# Antibody substitutions against a Bacillota zinc ribbon protein

The site on this putative zinc ribbon domain-containing protein from Bacillota posed a mixed chemical problem. An antibody Fv had to cover hydrophobic helix faces, a cysteine-bearing loop with exposed backbone, and an acidic stretch beside a proline. All structures and binding outcomes here were computed, not measured.

Target: MKSQHCQSCGMPMEEPQRAKEKDGTVNEEYCLYCYEEGQFKQPEITMEQMIDICVPFMKESGMPEEQARALLQQQLPTLSRWKAAEA

Starting Fv: VH: QVQLVQSGAEVKKPGSSVKVSCKASGYTFDRYLMNWVRQAPGQGLEYLGIILFKTGDTNYNEKFKGRVTITADKSTSTAYMELSSLRSEDTAVYYCARKGGLFLHDNYGLDVWGQGTMVTVSS VL: DVVMTQSPLSLPVTLGQPASISCRSSQSLVDDFGINELYWFQQRPGQSPRRLIYQASNRDSGVPDRFSGSGSGTDFTLKISRVEAEDVGVYYCMQHYDDVPTFGQGTKLEIK

Computed backbone of the complex, before any changes:
Amino acid sequence: MKSQHCQSCGMPMEEPQRAKEKDGTVNEEYCLYCYEEGQFKQPEITMEQMIDICVPFMKESGMPEEQARALLQQQLPTLSRWKAAEA
Amino acid sequence: QVQLVQSGAEVKKPGSSVKVSCKASGYTFDRYLMNWVRQAPGQGLEYLGIILFKTGDTNYNEKFKGRVTITADKSTSTAYMELSSLRSEDTAVYYCARKGGLFLHDNYGLDVWGQGTMVTVSS
Amino acid sequence: DVVMTQSPLSLPVTLGQPASISCRSSQSLVDDFGINELYWFQQRPGQSPRRLIYQASNRDSGVPDRFSGSGSGTDFTLKISRVEAEDVGVYYCMQHYDDVPTFGQGTKLEIK
Repeated sequence: MKSQHCQSCGMPMEEPQRAKEKDGTVNEEYCLYCYEEGQFKQPEITMEQMIDICVPFMKESGMPEEQARALLQQQLPTLSRWKAAEA
Repeated sequence: QVQLVQSGAEVKKPGSSVKVSCKASGYTFDRYLMNWVRQAPGQGLEYLGIILFKTGDTNYNEKFKGRVTITADKSTSTAYMELSSLRSEDTAVYYCARKGGLFLHDNYGLDVWGQGTMVTVSS
Repeated sequence: DVVMTQSPLSLPVTLGQPASISCRSSQSLVDDFGINELYWFQQRPGQSPRRLIYQASNRDSGVPDRFSGSGSGTDFTLKISRVEAEDVGVYYCMQHYDDVPTFGQGTKLEIK
């Protein structure tokens, strides 16, 4: 079942924004900005570093920085990429 | 200021094709989706398809697959919608509309609309 | 496809009186984050649609506070607390829960 939000950055996804595997099949969890051909494009970043990457884009859309950080801090830990770090 | 400016009205014969342009300005559009929606006279709104400027990848309403082609020219920040095999029921105003937002809670569907392009198909 | 049903389809209103428009979806519009992916648009005569409300209840910038959105799941409402002459037009709800957005039939608001 295809996720509605990227399980790495939380971006809502429509079909053109979904990542693709090497064989061209659509990845069900991640956006094309986070994942490519079976790998995360930035495999070593922490969740806090992902928040730092996302905040400027949310600010560009008019969200105050503190609200953006609070939303990301609330939502990113529920995503598959960051949840699995606890296992 | 985010703006979408569309090409002018068209009068077409049945069986021909029309290509409508939508020039975007006031934002960095690589990550944004551009939608196409139409409205027949006195009728509601009907989705045609989307394109991601960055990749040129599209997704179409199945009703229009085979007749609609959506493209983009990144160098001119312009999206295009081409509808082929025109029929009288394709007479409508065609709109481009940006899907807003880029990240978490930002994808606020169809936040900016073009002015519309009237396409009249007359026999 | 998600079917969106609006009522009423025609809404004559006296100036200064409230108006209420209902939108019902054929399935829940609540996404993975608990957000209702329901949008309201206003189309004044001869103009392109203008977004009023995003994600069920948030007013767009520049939209007067007499407009409010509410509801969750499958049932949504747009309210205008006091109708003004410039509110004449057609109102559409739209779902963007999935990849293919769909619109309600529209509600034509008129001053009687």

Numbering ran sequentially along each chain, with antibody residues marked heavy or light. Each mutant was built on and compared with the baseline, the best design up to that point.

## Light D32->L

The light D32->L mutant was predicted to bind less strongly. In CDR-L1, the aspartate had rested against target Q4 and hydrogen-bonded with it, whereas leucine only grazed target Q7. This polar edge seemed to need a hydrogen-bonding partner.

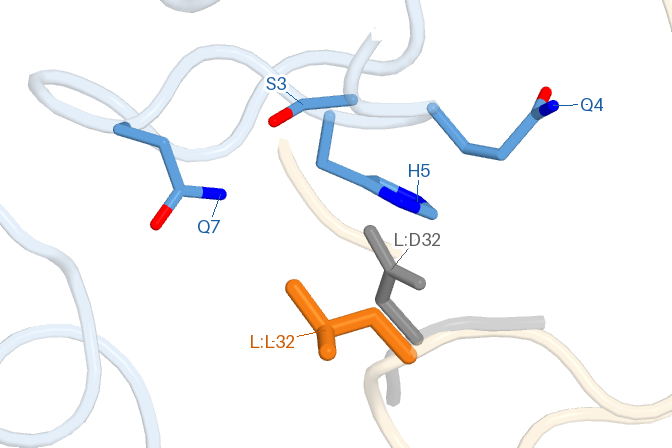
Light D32->L is shown near target Q4, H5 and Q7, with the old side chain gray, the new one orange and target residues blue. Each close-up shows one of several predicted models, with close polar atoms joined by dashes; the text goes by what most predictions agree on, which may be fewer bonds.

## Heavy L33->S/D57->Y

Predicted binding with heavy L33->S/D57->Y worsened sharply. Heavy L33 in CDR-H1 had covered target E14, P16 and Q17, while heavy D57 in CDR-H2 had met target P16 and formed a salt bridge with target K20. The mutant could not be placed reliably on the target, so its contacts were unknown, and neither substitution could be blamed alone.

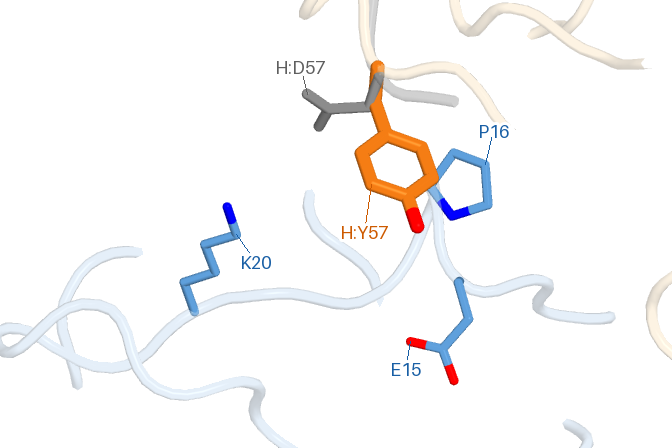
Heavy D57->Y is shown with target E15, P16 and K20.

## Heavy D106->N/light H96->Q

With heavy D106->N/light H96->Q, modelled binding stayed put. In CDR-H3, asparagine turned glancing contacts into a hydrogen bond to target S61 and packing against target M63. In CDR-L3, glutamine preserved the histidine's hydrogen bond to target E14 but not its packing. Gains and losses may have cancelled, and the baseline was kept.

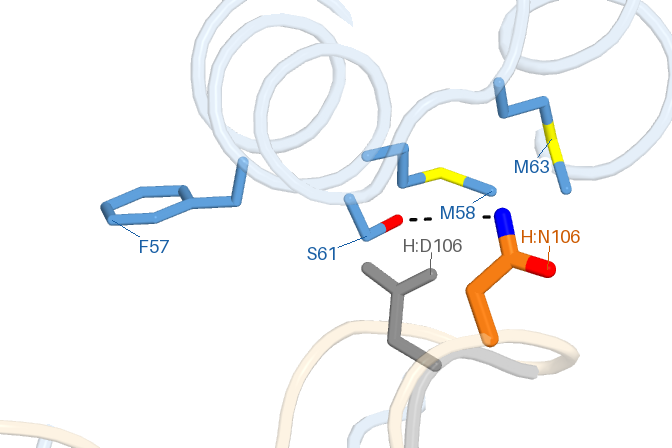
Heavy D106->N is shown with target F57, M58, S61 and M63.

## Light D99->S

The light D99->S mutant was expected to bind about as strongly as the baseline and was not retained. Serine removed a CDR-L3 negative charge near target E14 and E15, but gave up close contact with the former and a hydrogen bond to the latter's backbone. Reduced repulsion plausibly offset those losses.

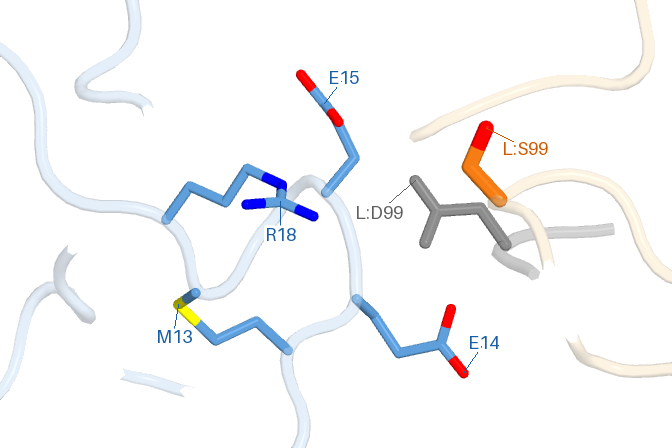
Light D99->S is shown beside target E14 and E15.

## Heavy L52->I/F103->D

Computed binding with heavy L52->I/F103->D worsened. Isoleucine maintained the CDR-H2 contacts with target P16 and Q17. The CDR-H3 phenylalanine had nestled among target C9, C54, F57 and M58, but aspartate merely brushed target P12. Replacing a ring with a charge at this hydrophobic patch was the likelier cause, though it was not tested alone.

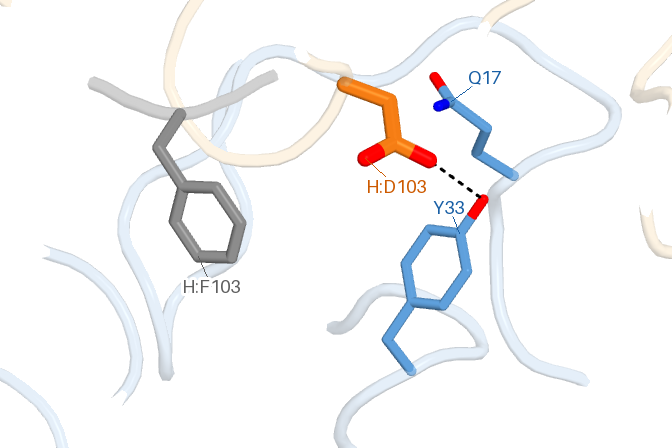
Heavy F103->D is shown with target Q17 and Y33, with the old binder laid onto the new pose.

## Heavy L52->P

With heavy L52->P, expected binding went down. Proline kept the contact with target P16 but lost target Q17, and heavy L33 and I50 both slipped away from target P16. Its constrained backbone may have reshaped CDR-H2 and disturbed these neighbors.

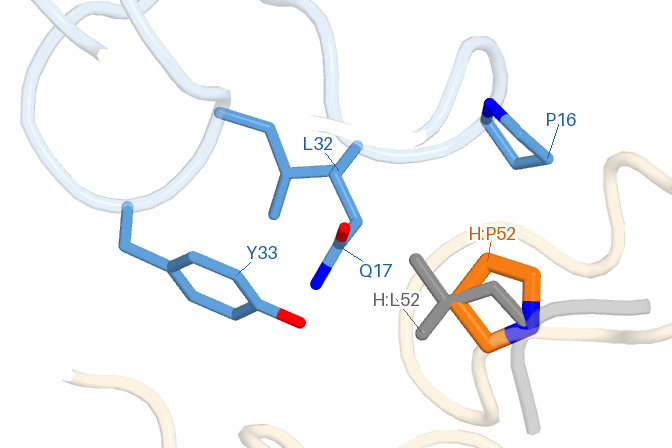
Heavy L52->P is shown with target P16, Q17, L32 and Y33.

## Heavy L104->Q/H105->Y

The heavy L104->Q/H105->Y mutant was predicted to bind more strongly, and it became the baseline. In CDR-H3, leucine had lain against target G10, L71, L72 and Q75, while histidine had reached only target L71. Tyrosine now covered target G10, M58, L71 and L72 and hydrogen-bonded to the backbone of target C9 and G10. Glutamine bonded to target S61, and heavy R31 gained a salt bridge with target E60.

The pair appeared to share the surface better, with tyrosine offering a ring to the hydrophobic helices and a hydroxyl to the loop. Neither substitution could be credited separately.

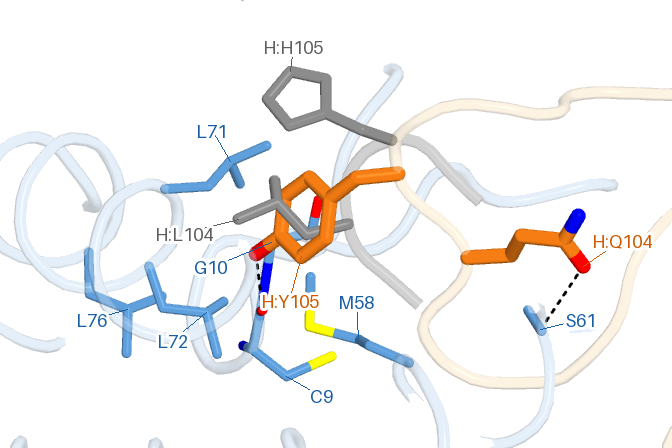
Heavy L104->Q/H105->Y is shown with target C9, G10, M58, S61, L71 and L72.

## Heavy F103->I/light Y97->L

Predicted binding with heavy F103->I/light Y97->L worsened. Isoleucine still met target C54 and F57 and added M58, but lost the ring's reach to target C9 and M11. In CDR-L3, leucine gave up the tyrosine's packing and main-chain hydrogen bond with target Q4. Either loss of an aromatic could have been responsible.

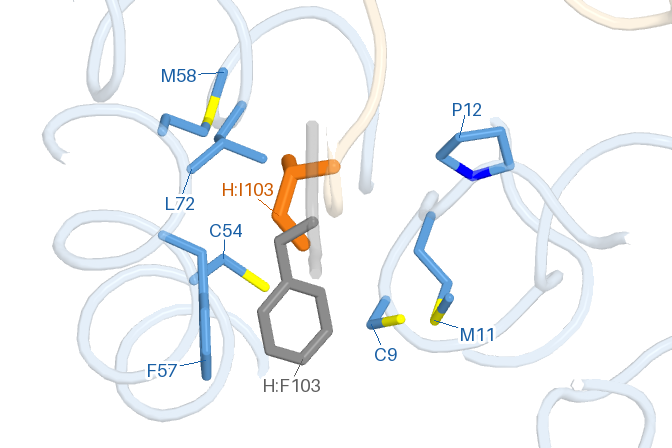
Heavy F103->I is shown with target C9, M11, C54, F57 and M58.

## Light F33->Y

With light F33->Y, modelled binding went down. This CDR-L1 ring stayed against target H5, G10 and Q75 and gained a hydrogen bond to the target G10 backbone, but lost target L79. The new bond perhaps failed to repay the lost hydrophobic contact and the cost of stripping water from a hydroxyl.

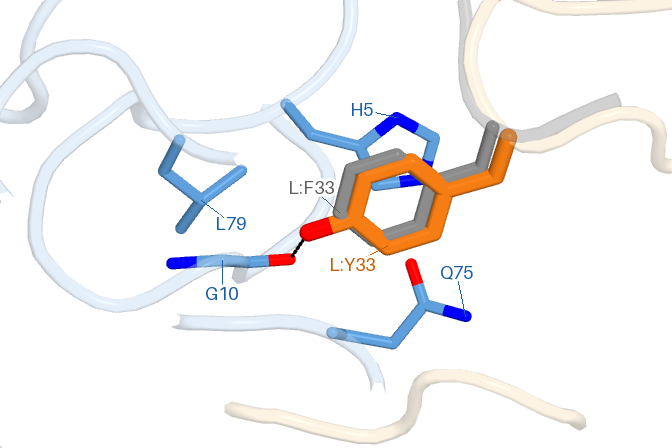
Light F33->Y is shown with target H5, G10, Q75 and L79.

## Heavy L33->I

The heavy L33->I mutant was expected to bind less strongly. Isoleucine retained target E14 and Q17 but no longer reached target P16, and heavy N59 parted from target E15. Since the two side chains were isomers, the position of the branch seemed to matter.

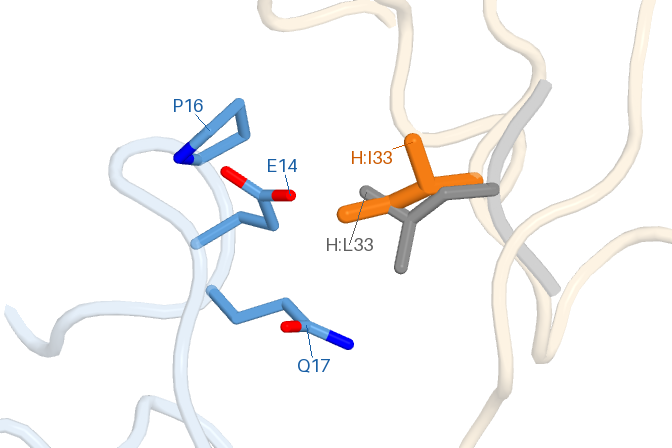
Heavy L33->I is shown with target E14, P16 and Q17.

## Heavy Q104->S/Y105->N

Computed binding with heavy Q104->S/Y105->N held, leaving the baseline unchanged. Serine lost the bond to target S61 and only skimmed target P12. Asparagine exchanged the tyrosine's broad packing and backbone bonds for a hydrogen bond to target Q75, and the salt bridge from heavy R31 to target E60 disappeared. The contacts did not explain this tolerance, which argued against treating the tyrosine as essential.

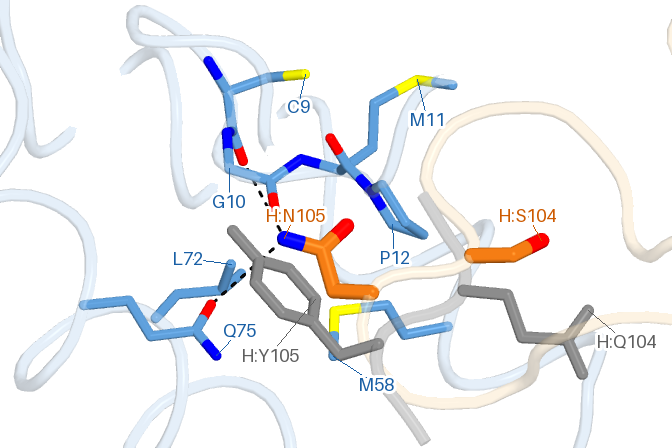
Heavy Q104->S/Y105->N is shown with target C9, G10, P12, M58, L72 and Q75.

## Heavy L102->M

With heavy L102->M, expected binding went up, and the substitution was carried forward. This CDR-H3 position kept target Y33 and F57 and released target M11. Next door, heavy F103 traded target M11 for target Y33 and I53, while heavy Y32 gained a hydrogen bond to target E60. The flexible, unbranched methionine may have let the neighboring ring settle against the helix.

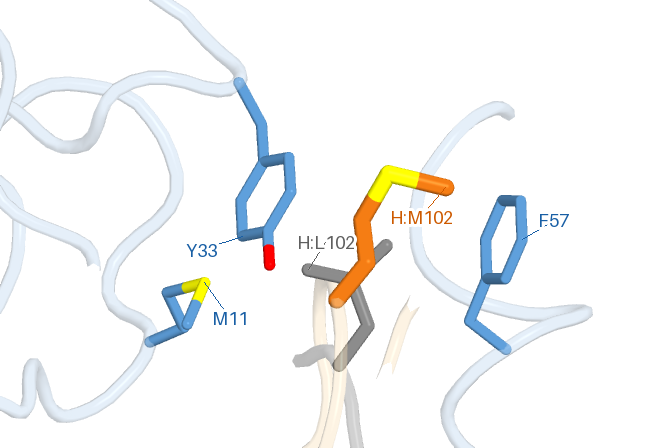
Heavy L102->M is shown with target M11, Y33 and F57.

## Heavy K99->G

The heavy K99->G mutant was predicted to bind more strongly and became the baseline. Lysine, at the base of CDR-H3, had formed a salt bridge with target E14, whereas glycine made no lasting target contact. Elsewhere, light H96 regained packing against target E14 and light D32 recovered its bond to the target Q4 backbone, although heavy Y32 lost its bond to target E60. Extra room or backbone freedom may have outweighed the salt bridge.

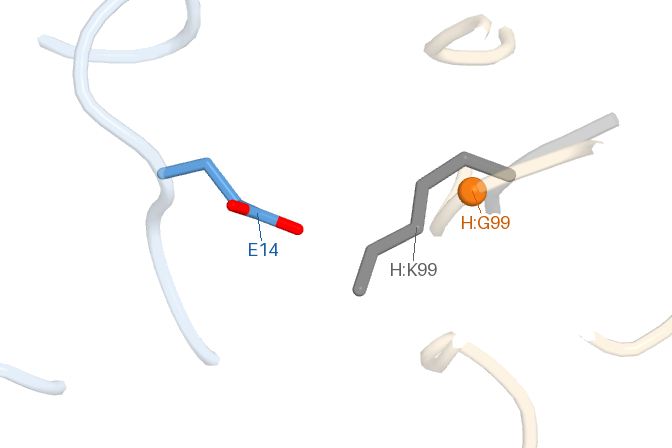
Heavy K99->G is shown with target E14.

## Heavy L52->T

Predicted binding with heavy L52->T held, so leucine stayed in the baseline. Threonine kept target P16 but lost target L32, while nearby heavy K54 picked up target Y33. A smaller, more polar residue seemed acceptable here, consistent with proline's penalty having come from its backbone.

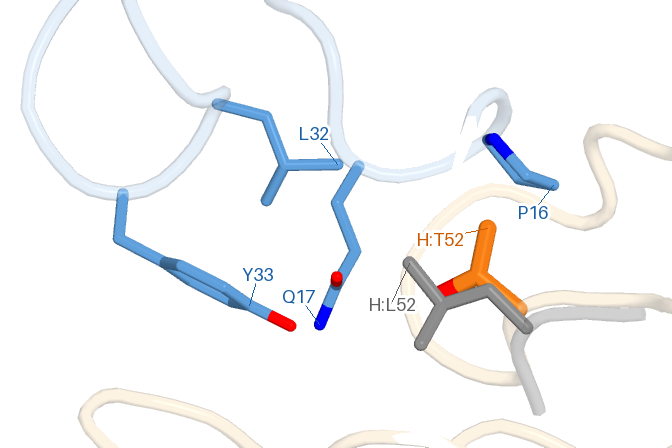
Heavy L52->T is shown with target P16, Q17, L32 and Y33.

## Heavy G101->Y

With heavy G101->Y, modelled binding went down. This CDR-H3 glycine had made only faint contact with target M11 and Q17. Tyrosine reached target F57, E60 and S61 and hydrogen-bonded to the glutamate, but heavy R31 lost its salt bridge there. Heavy K54 also left target L32, and heavy F103 left target M50. The added bulk apparently displaced better interactions than it supplied.

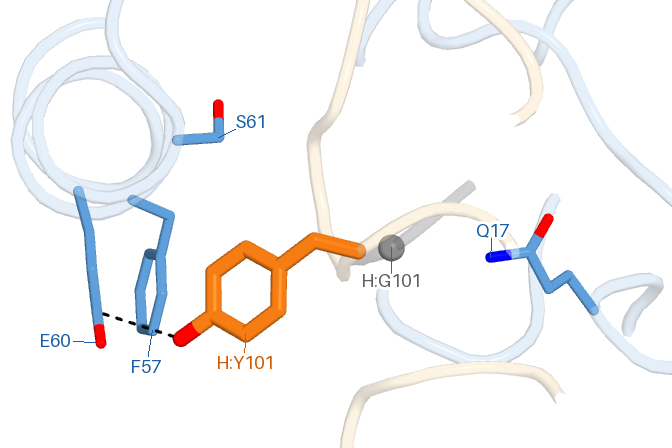
Heavy G101->Y is shown with target Q17, F57, E60 and S61.

## Heavy K99->G/L102->M/L104->Q/H105->Y

The best design overall carried heavy K99->G/L102->M/L104->Q/H105->Y with an unchanged light chain. It was predicted to bind far better than the start, with a confidently modelled interface.

Final Fv: VH: QVQLVQSGAEVKKPGSSVKVSCKASGYTFDRYLMNWVRQAPGQGLEYLGIILFKTGDTNYNEKFKGRVTITADKSTSTAYMELSSLRSEDTAVYYCARGGGMFQYDNYGLDVWGQGTMVTVSS VL: DVVMTQSPLSLPVTLGQPASISCRSSQSLVDDFGINELYWFQQRPGQSPRRLIYQASNRDSGVPDRFSGSGSGTDFTLKISRVEAEDVGVYYCMQHYDDVPTFGQGTKLEIK

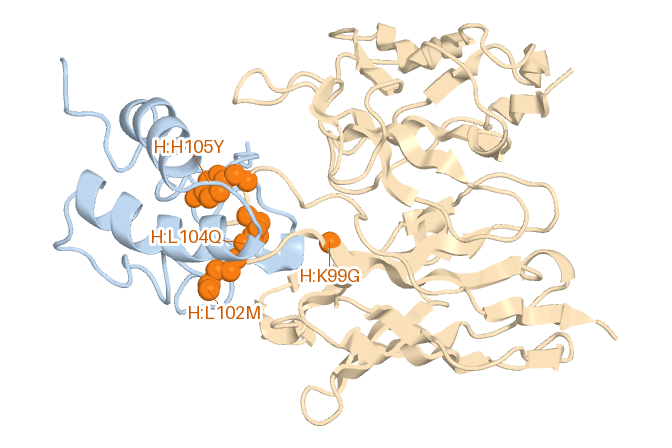
The whole final complex is shown with the target pale blue, the binder pale orange and the side chains that differ from the start as orange spheres.

## What the predictions favored

At the hydrophobic center around target Y33, C54 and F57, the predictions favored a flexible methionine at heavy 102 beside an aromatic ring at heavy 103, with glycine at heavy 99 and 101. Heavy 104 and 105 did best as a hydrogen-bonding pair, either glutamine with tyrosine or serine with asparagine.

Around target E14, P16 and K20, the preferred designs kept leucine at heavy 33, leucine or threonine at heavy 52, aspartate at heavy 57 and a hydrogen-bond donor at light 96. Toward target Q4, H5 and L79, they kept a polar aspartate at light 32, phenylalanine at light 33 and tyrosine at light 97. The evidence for heavy 57, 103, 104 and 105 and light 96 and 97 came only from paired substitutions.

The predictions argued against proline at heavy 52, isoleucine at heavy 33, a hydroxyl on the light 33 ring, a bulky side chain at heavy 101 and, most likely, a charge facing the hydrophobic patch at heavy 103.